Researcher: The target is a nucleotidyltransferase substrate binding protein of the HI0074 family, from unclassified Candidatus Dependentiae.

Target sequence: MEILNERFFSTKKSLARFKESIDRLKNCTQESDRSFFRDSVVQRFEFTYEVFWKFLRAYLDQKRALDVSQIGNPRTTFRAAHLEALLSIQELEDCLKMIEDRNQTSHTYDETFAEELANQTQLYATLIETILSRLTL

Starting antibody Fv, with heavy chain (HC) and light chain (LC) each numbered sequentially: VH: EVQLQQSGAELVKPGASVKLSCTASGFTITSDSMHWVKQRPEQGLEWIGRIHSKYGLLKYDPKFQGKATITADTSSNSAYLQLSSLTSEDTAVYYCSRYDRYIRAFYWGQGTLVTVSA VL: DIQMTQSPSSLSASLGGKVTITCKASQDVYKELAWYQHKPGKGPRLLIHYASKLHPGIPSRFSGSGSGRDYSFSISNLEPEDIATYYCLQAFQNLTFGGGTKLEIK

Co-folded model of the target and the binder:
């Protein structure tokens, strides 16, 4: 219970910083600074994604008694969360797309992809926030 | 412009099968789940099932398990609903629909009337 | 399965009046609930999404509210074109429609 609460709090802090970076990019007035704000958004997305799926994994283990072998990676964790009625089917689909975007930041990084991902980040921030709001520890 | 174009009305005999189509334009069916819904005149609307061809997410309402088969063909950008062993209970309008994640709601095709008559 | 109980099954109201339709879910659907208008020979028309958000192009006399298991939908300043059947739809799990409400205008 204490570890789950710490993970929940850490995820909410990361989400807040992620949302802040989205707002800073949106309000950026200096074109020369834009790439720095965009890269911040992408990196905070990466961090928030990692703490979020690991929090969900801990939640499913402790609150739903799922075996860790069934929730060993982001894909199985999101599918299990859907089966446990924590995600709608549409939210599962968005989470699966989020896995793809996260994996692409790890392999090859270019400015075109970074710009496309930055445009998606409001959707992902809203997705994570909505899912977290359903959970009571 | 996003559109879902459904195949035309069908008049079929009991015991036969029918395959209905739903062709998407303005988006690729691999990007979204495609759903099928049945409407009988006095019975309201019933969800049949869904397919997300990219992620392999296929699900049926238990009432339609064995009755309905949902498939997709990415080359024609189309989803299909096949209904087997038709009875008078299958006479209905069948809609396909697509979820839009930004508004969190479904867009619908125009519907296909299936009439099962001896 | 999430069950949706929609009330009433039919309504009769005067032009310019107001009606309210309710849907109760068997479990929390987390505002993943939409309201549709359905007329014979046409596909369902989206009115309200995510419990309370008016779909673009829909008149503001349509409104929705609710959370958890309890949702409601209202039409004010009724017009003749509002004669239709109205459905709620929960989209959280395995999509479930309410039984529908047939609206007549005197």
């Amino acid at each position: 219970m204490e570890i789950l609460n710490e993970r929940f709090f850490s995820t909410k802090k990361s989400l807040a910083r992620f949302k802040e970076s989205i707002d800073r990019l949106k309000n950026c007035t200096q074109e020369s600074d834009r790439s720095f704000f965009r890269d911040s958004v992408v990196q905070r997305f990466e961090f928030t994604y990692e703490v979020f799926w690991k929090f969900l994994r801990a939640y499913l283990d402790q609150k739903r008694a799922l075996d860790v072998s069934q929730i060993g990676n982001p894909r199985t964790t999101f599918r299990a969360a859907h089966l446990e009625a924590l995600l709608s089917i549409q939210e599962l689909e968005d989470c699966l797309k989020m896995i793809e975007d996260r994996n692409q930041t790890s392999h090859t990084y270019d400015e075109t992809f970074a710009e496309e991902l930055a445009n998606q980040t409001q959707l992902y921030a809203t997705l994570i926030e909505t899912i977290l709001s359903r959970l009571t520890l | 412009e996003v559109q879902l174009q459904q195949s035309g009305a069908e008049l079929v005999k009991p015991g036969a099968s029918v395959k209905l189509s739903c062709t998407a334009s303005g988006f690729t069916i691999t990007s979204d789940s495609m759903h099928w819904v049945k409407q009988r005149p006095e019975q309201g609307l019933e969800w049949i099932g869904r397919i997300h061809s990219k992620y392999g997410l296929l699900k049926y309402d238990p009432k339609f398990q064995g009755k309905a088969t949902i498939t997709a063909d990415t080359s024609s950008n189309s989803a299909y609903l096949q209904l087997s062993s038709l009875t008078s209970e299958d006479t209905a309008v069948y809609y396909c629909s697509r979820y839009d994640r930004y508004i969190r709601a479904f867009y619908w095709g125009q519907g296909t009337l299936v009439t099962v008559s001896a | 399965d999430i069950q949706m109980t929609q009330s009433p099954s039919s309504l009769s109201a005067s032009l310019g009046g107001k009606v309210t339709i309710t849907c109760k879910a068997s479990q929390d659907v987390y505002k993943e609930l939409a309201w549709y208008q359905h007329k014979p020979g046409k596909g369902p028309r989206l009115l309200i999404h995510y419990a309370s958000k008016l779909h673009p192009g829909i008149p503001s006399r349509f409104s929705g509210s609710g959370s958890g298991r309890d949702y409601s939908f209202s039409i004010s300043n009724l017009e003749p074109e509002d004669i239709a059947t109205y459905y709620c739809l929960q989209a959280f799990q395995n999509l479930t429609f309410g039984g529908g409400t047939k609206l007549e205008i005197k």

Modeller: Every structure here, and every gain, loss or neutral effect, is a computational estimate rather than a measurement.

Researcher: Say we engineer HC Tyr55Asn + LC Tyr30Met into the binder. Gain, loss, or no real change in binding?

Modeller: A large predicted loss. HC Tyr55, in CDR-H2, lies against target Leu96, Lys97 and Glu100 and hydrogen bonds to Glu100. LC Tyr30, in CDR-L1, rests on target Arg134. The candidate has no reliable docked position, so its contacts are unknown. Removing both aromatic rings plausibly costs too much contact surface, and the starting sequence remains the parent.

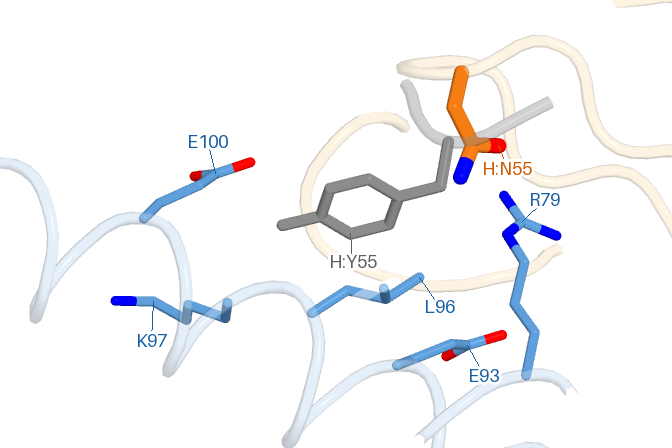
HC Tyr55Asn laid onto the parent's pose near target Leu96, Lys97 and Glu100, with the old side chain gray, the new one orange and target residues blue. These views use one predicted model apiece and draw its polar contacts as dashes; a bond that most other predictions lack is treated as absent in the text.

Researcher: True or false: HC Asp32Ser strengthens binding to the target.

Modeller: True, predicted binding improves. The CDR-H1 aspartate has no stable contact, and serine just grazes target Glu93, so removing a negative charge near that glutamate may be what helps. The HC Ser33 backbone gains a hydrogen bond to Glu93, and HC Arg104 forms a salt bridge with target Glu91, although it also nears the positive Arg134. HC Leu57 loses contact with Glu93, and LC Gln93 loses its bond to the target His82 backbone. This becomes the parent sequence.

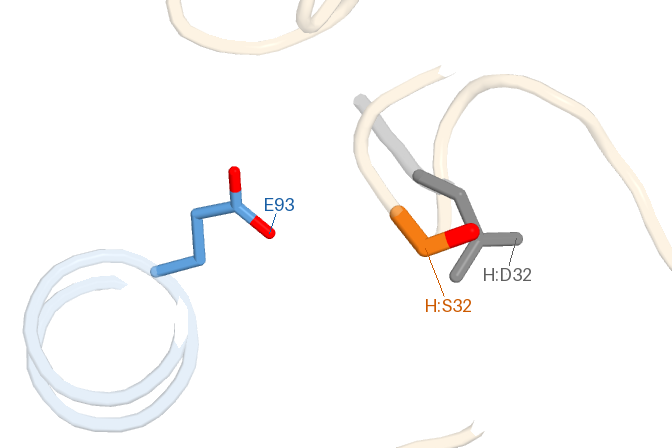
HC Asp32Ser beside target Glu93.

Researcher: Suppose HC Tyr99Asn + HC Arg101Ser are introduced. What happens to binding?

Modeller: It is predicted to weaken sharply. In CDR-H3, Tyr99 sits against target Gln90, while Arg101 lies along target Asp94 and Leu123 and forms a salt bridge with Asp94. No trustworthy pose emerges for the candidate. Short, neutral side chains probably cannot replace that reach and charge, though either substitution could be responsible. The parent stays.

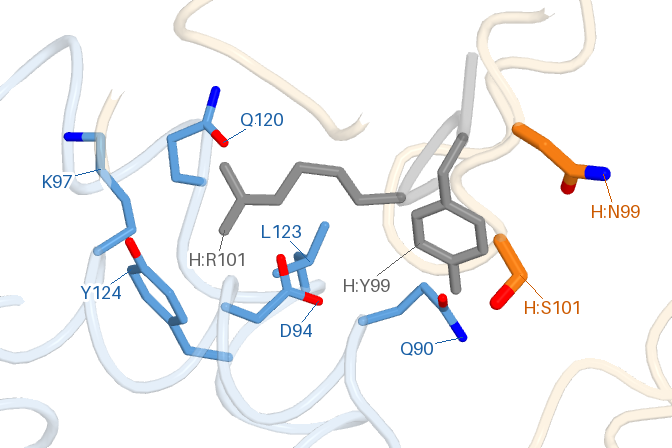
HC Tyr99Asn + HC Arg101Ser laid onto the parent's pose near target Gln90, Asp94 and Leu123.

Researcher: Say we make LC Glu32Gln + LC Ala91Asn. Gain, loss, or no real change?

Modeller: A predicted gain. LC Glu32, in CDR-L1, puts a negative charge close to target Glu91. Glutamine is similar in shape but neutral, and hydrogen bonds to target Ser88 and Glu91. In CDR-L3, Ala91 only brushes target Ser88 and Gln90, whereas asparagine hydrogen bonds to Gln90. Relieved repulsion and new bonds seem to outweigh losing the HC Ser33 backbone bond and the HC Arg104 salt bridge; Arg104 also leaves target Arg134. Both substitutions carry forward.

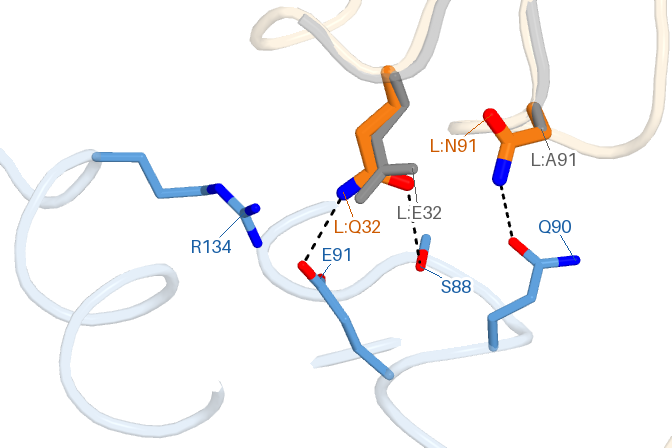
LC Glu32Gln + LC Ala91Asn with target Ser88, Gln90 and Glu91.

Researcher: True or false: HC His52Asn + LC Gln93Arg + LC Asn94Asp strengthens binding.

Modeller: True, according to the prediction. HC His52, in CDR-H2, rests against target Glu93; asparagine keeps that contact and adds a hydrogen bond. In CDR-L3, neither old residue holds a stable contact, Arg93 merely skims target Ala85, and Asp94 finds no lasting partner. The new bond is the most visible explanation, but its effect is not isolated. All three join the parent sequence.

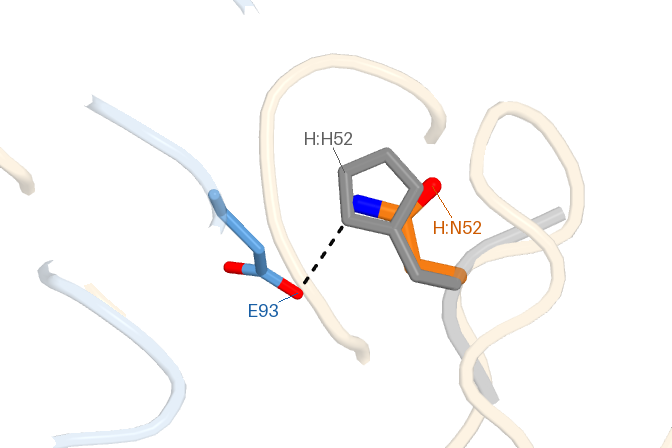
HC His52Asn beside target Glu93.

Researcher: Suppose we introduce HC Ser32Ala + LC Tyr30Ile. What happens?

Modeller: Modelled binding weakens greatly. The local contacts do little to explain it: alanine grazes target Glu93 as serine does, and isoleucine still meets target Arg134. Elsewhere, the hydrogen bonds from HC Asn52 to Glu93 and LC Asn91 to Gln90 disappear, as does HC Leu57's contact with target Ile89. HC Tyr55 gains contact with target Lys97, and HC Arg104 again pairs with Glu91 near Arg134. The interface may have shifted unfavorably. We keep the parent.

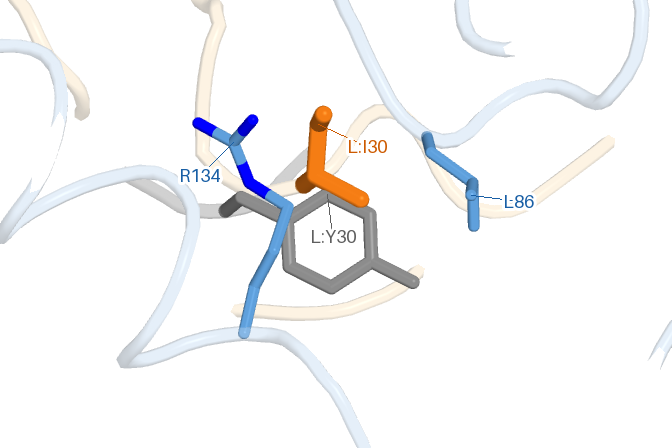
LC Tyr30Ile near target Leu86 and Arg134.

Researcher: Say we put in HC Ser33Gly + HC Asn52Gly + LC Asn91Met. Gain, loss, or no real change?

Modeller: A predicted loss. HC Ser33 and Asn52 both hydrogen bond to target Glu93, which the glycines hardly reach. Methionine gives up LC Asn91's bond to target Gln90 and only brushes Ser88 and Gln90. HC Arg50 gains a salt bridge with Glu93, apparently too little to compensate. No single substitution can be blamed, and the parent is unchanged.

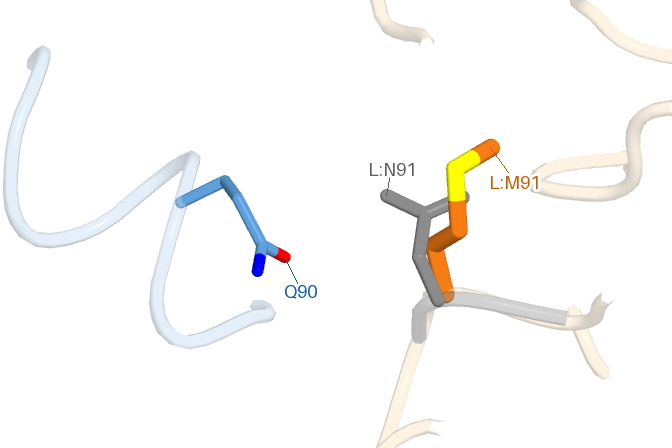
LC Asn91Met beside target Gln90.

Researcher: True or false: HC Tyr55Ser + LC Tyr30Trp strengthens binding.

Modeller: False; predicted binding gets weaker. In this parent, HC Tyr55 covers target Leu96 and Glu100, hydrogen bonds to Glu100 and the Lys97 backbone, and bonds to Arg79 through its own backbone. Serine keeps none of this. Tryptophan still lies against target Arg134, so the shortened HC side chain is the likelier cause. The HC Leu57 contact with Ile89 and the LC Asn91 bond to Gln90 also go. Neither substitution is kept.

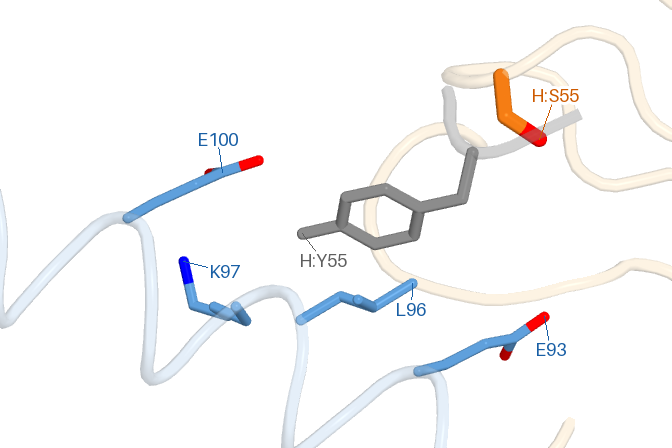
HC Tyr55Ser near target Leu96, Lys97 and Glu100.

Researcher: Suppose LC Gln32Phe is introduced alone. What happens to binding?

Modeller: It is expected to weaken. Phenylalanine presses against target Glu91 and Thr130 but cannot make glutamine's hydrogen bond to Glu91, and LC Asn91 loses its bond to Gln90. This spot appears to prefer a neutral hydrogen bond donor to a nonpolar ring. Glutamine stays.

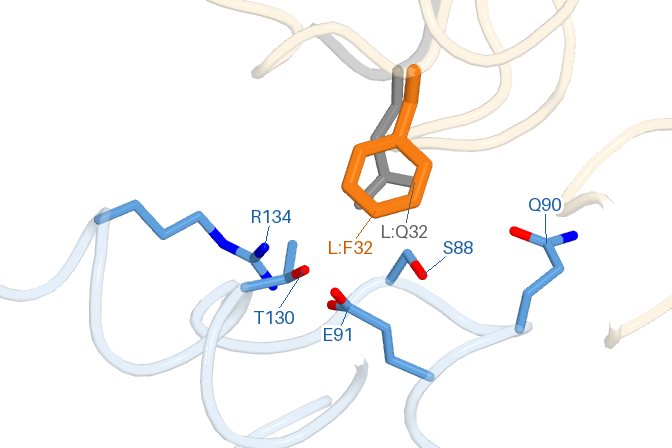
LC Gln32Phe near target Gln90, Glu91 and Thr130.

Researcher: Say we engineer in HC Thr28Asp + HC Ala105Gly. Gain, loss, or no real change?

Modeller: No real change is predicted. Neither position 28 in CDR-H1 nor position 105 in CDR-H3 holds a stable target contact, before or after, which fits a neutral result. The parent sequence stands.

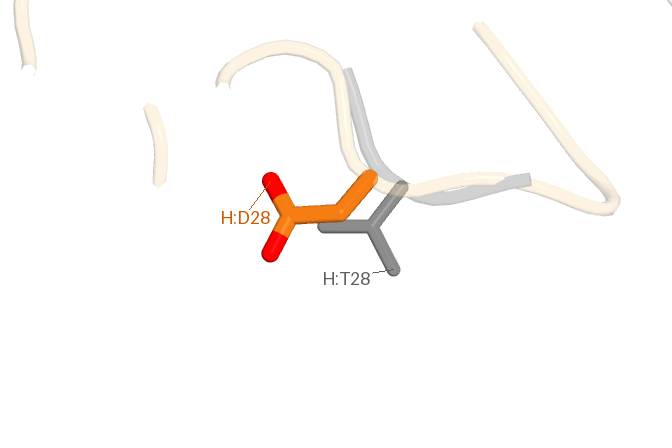
HC Thr28Asp, with no target residue close enough to be drawn.

Researcher: True or false: HC Tyr99Arg strengthens binding.

Modeller: False; modelled binding gets much weaker. Arginine keeps tyrosine's contact with target Gln90 and adds a salt bridge to Asp94, but HC Arg101 loses its own bridge to that aspartate. LC Asn91's bond to Gln90 also goes, while the LC Phe92 backbone gains one to target Ser88. The new arginine seems to displace an existing partner, and the ring may fit better here. Tyrosine is retained.

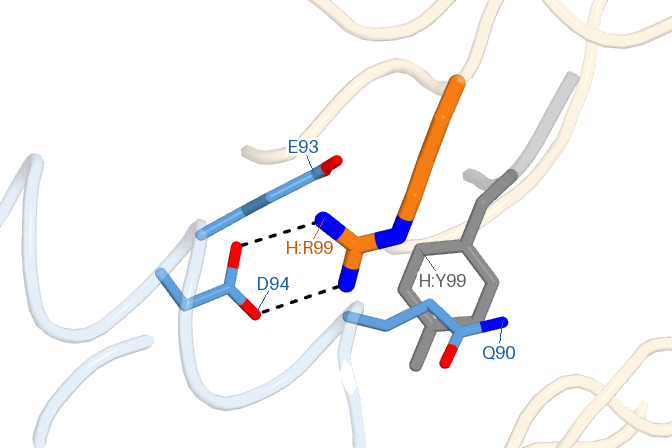
HC Tyr99Arg with target Gln90, Glu93 and Asp94.

Researcher: Suppose we introduce HC His35Gln + LC Phe92Gln. What happens?

Modeller: Predicted binding falls steeply. At HC position 35, in CDR-H1, either residue only skims target Gln90. LC Phe92, in CDR-L3, nestles among target Ala85, Leu87, Ser88 and Arg134, and glutamine trades all that for a hydrogen bond to the Ala85 backbone. Losing the ring is the likelier cause, though the pairing leaves that open. The parent stays.

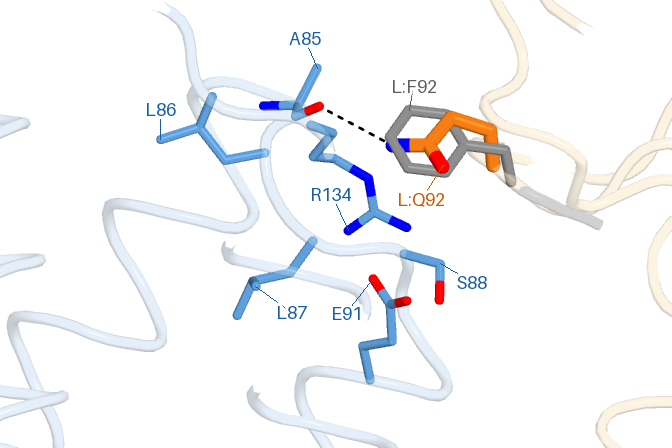
LC Phe92Gln near target Ala85, Leu87, Ser88 and Arg134.

Researcher: Say we make HC Thr28Asp + HC Ser33Gly. Gain, loss, or no real change?

Modeller: A predicted gain, which the contacts do not explain. Position 28 still has no stable partner, and glycine gives up Ser33's hydrogen bonding to target Glu93, scarcely reaching it. Glycine might let CDR-H1 settle differently, but neither substitution is tested alone. The result does suggest that Ser33's bonds are dispensable with HC Asn52 present. This becomes the parent sequence.

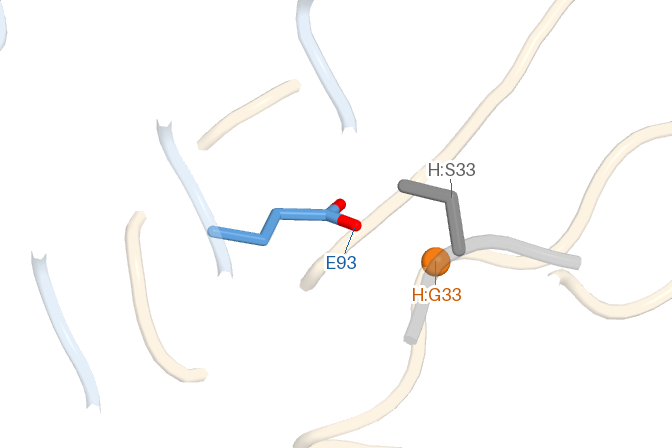
HC Ser33Gly beside target Glu93.

Researcher: True or false: HC Tyr55Trp + HC Tyr99Leu strengthens binding.

Modeller: False; predicted binding is far weaker. Tryptophan keeps the backbone bond to target Arg79 and covers Leu96, Lys97 and Glu100, but loses the hydrogen bonds to Glu100 and the Lys97 backbone. Leucine still meets target Gln90. Nearby, HC Arg101 no longer lies against target Asp94, HC Arg104 trades its bond to Thr130 for a salt bridge with Asp94, and LC Asn91 loses its bond to Gln90. Hydrophobic bulk alone seems insufficient, and both tyrosines stay.

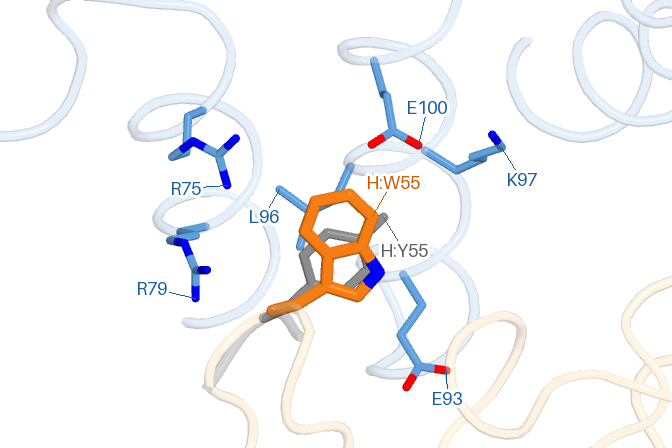
HC Tyr55Trp near target Arg79, Leu96, Lys97 and Glu100.

Researcher: Which sequence comes out best overall?

Modeller: The current parent, carrying HC Thr28Asp + Asp32Ser + Ser33Gly + His52Asn and LC Glu32Gln + Ala91Asn + Gln93Arg + Asn94Asp. It is predicted to bind far better than the start, with a confidently modelled interface.

Final sequence: VH: EVQLQQSGAELVKPGASVKLSCTASGFDITSSGMHWVKQRPEQGLEWIGRINSKYGLLKYDPKFQGKATITADTSSNSAYLQLSSLTSEDTAVYYCSRYDRYIRAFYWGQGTLVTVSA VL: DIQMTQSPSSLSASLGGKVTITCKASQDVYKQLAWYQHKPGKGPRLLIHYASKLHPGIPSRFSGSGSGRDYSFSISNLEPEDIATYYCLQNFRDLTFGGGTKLEIK

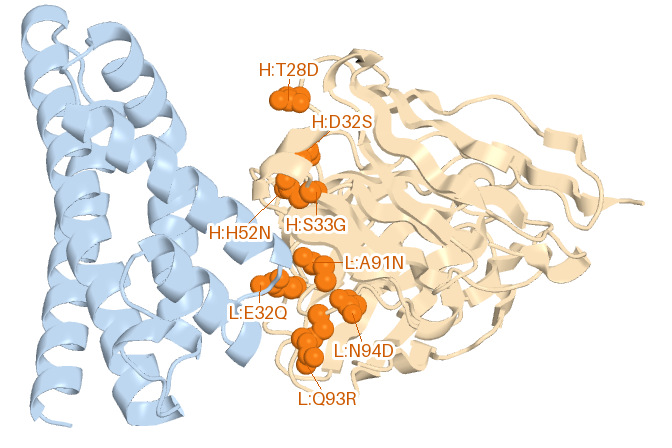
The final complex, with the target pale blue, the binder pale orange and side chains that differ from the start as orange spheres.

Researcher: What does this target want from a binder?

Modeller: The predictions favor neutral, polar partners for its helical, acid-rich patch: HC Asn52 at target Glu93, LC Gln32 at Glu91 and LC Asn91 at Gln90, with a small uncharged residue at HC position 32. They favor aromatic rings around these: HC Tyr55 at Leu96 and Glu100, HC Tyr99 at Gln90, and LC Tyr30 and Phe92 at Arg134. Of those, only Tyr99 is substituted alone, so the evidence for the others is less direct. The best model also pairs HC Arg101 with Asp94 and HC Lys54 with Glu100, while HC Leu57 covers Ile89 and Leu92.

The predictions argue against acidic side chains close to target Glu91 or Glu93, a second arginine competing for Asp94, and shrinking the aromatic residues. They also disfavor trading the amides' hydrogen bonds for nonpolar contact, especially the bond to Gln90, which disappears in many of the weaker candidates.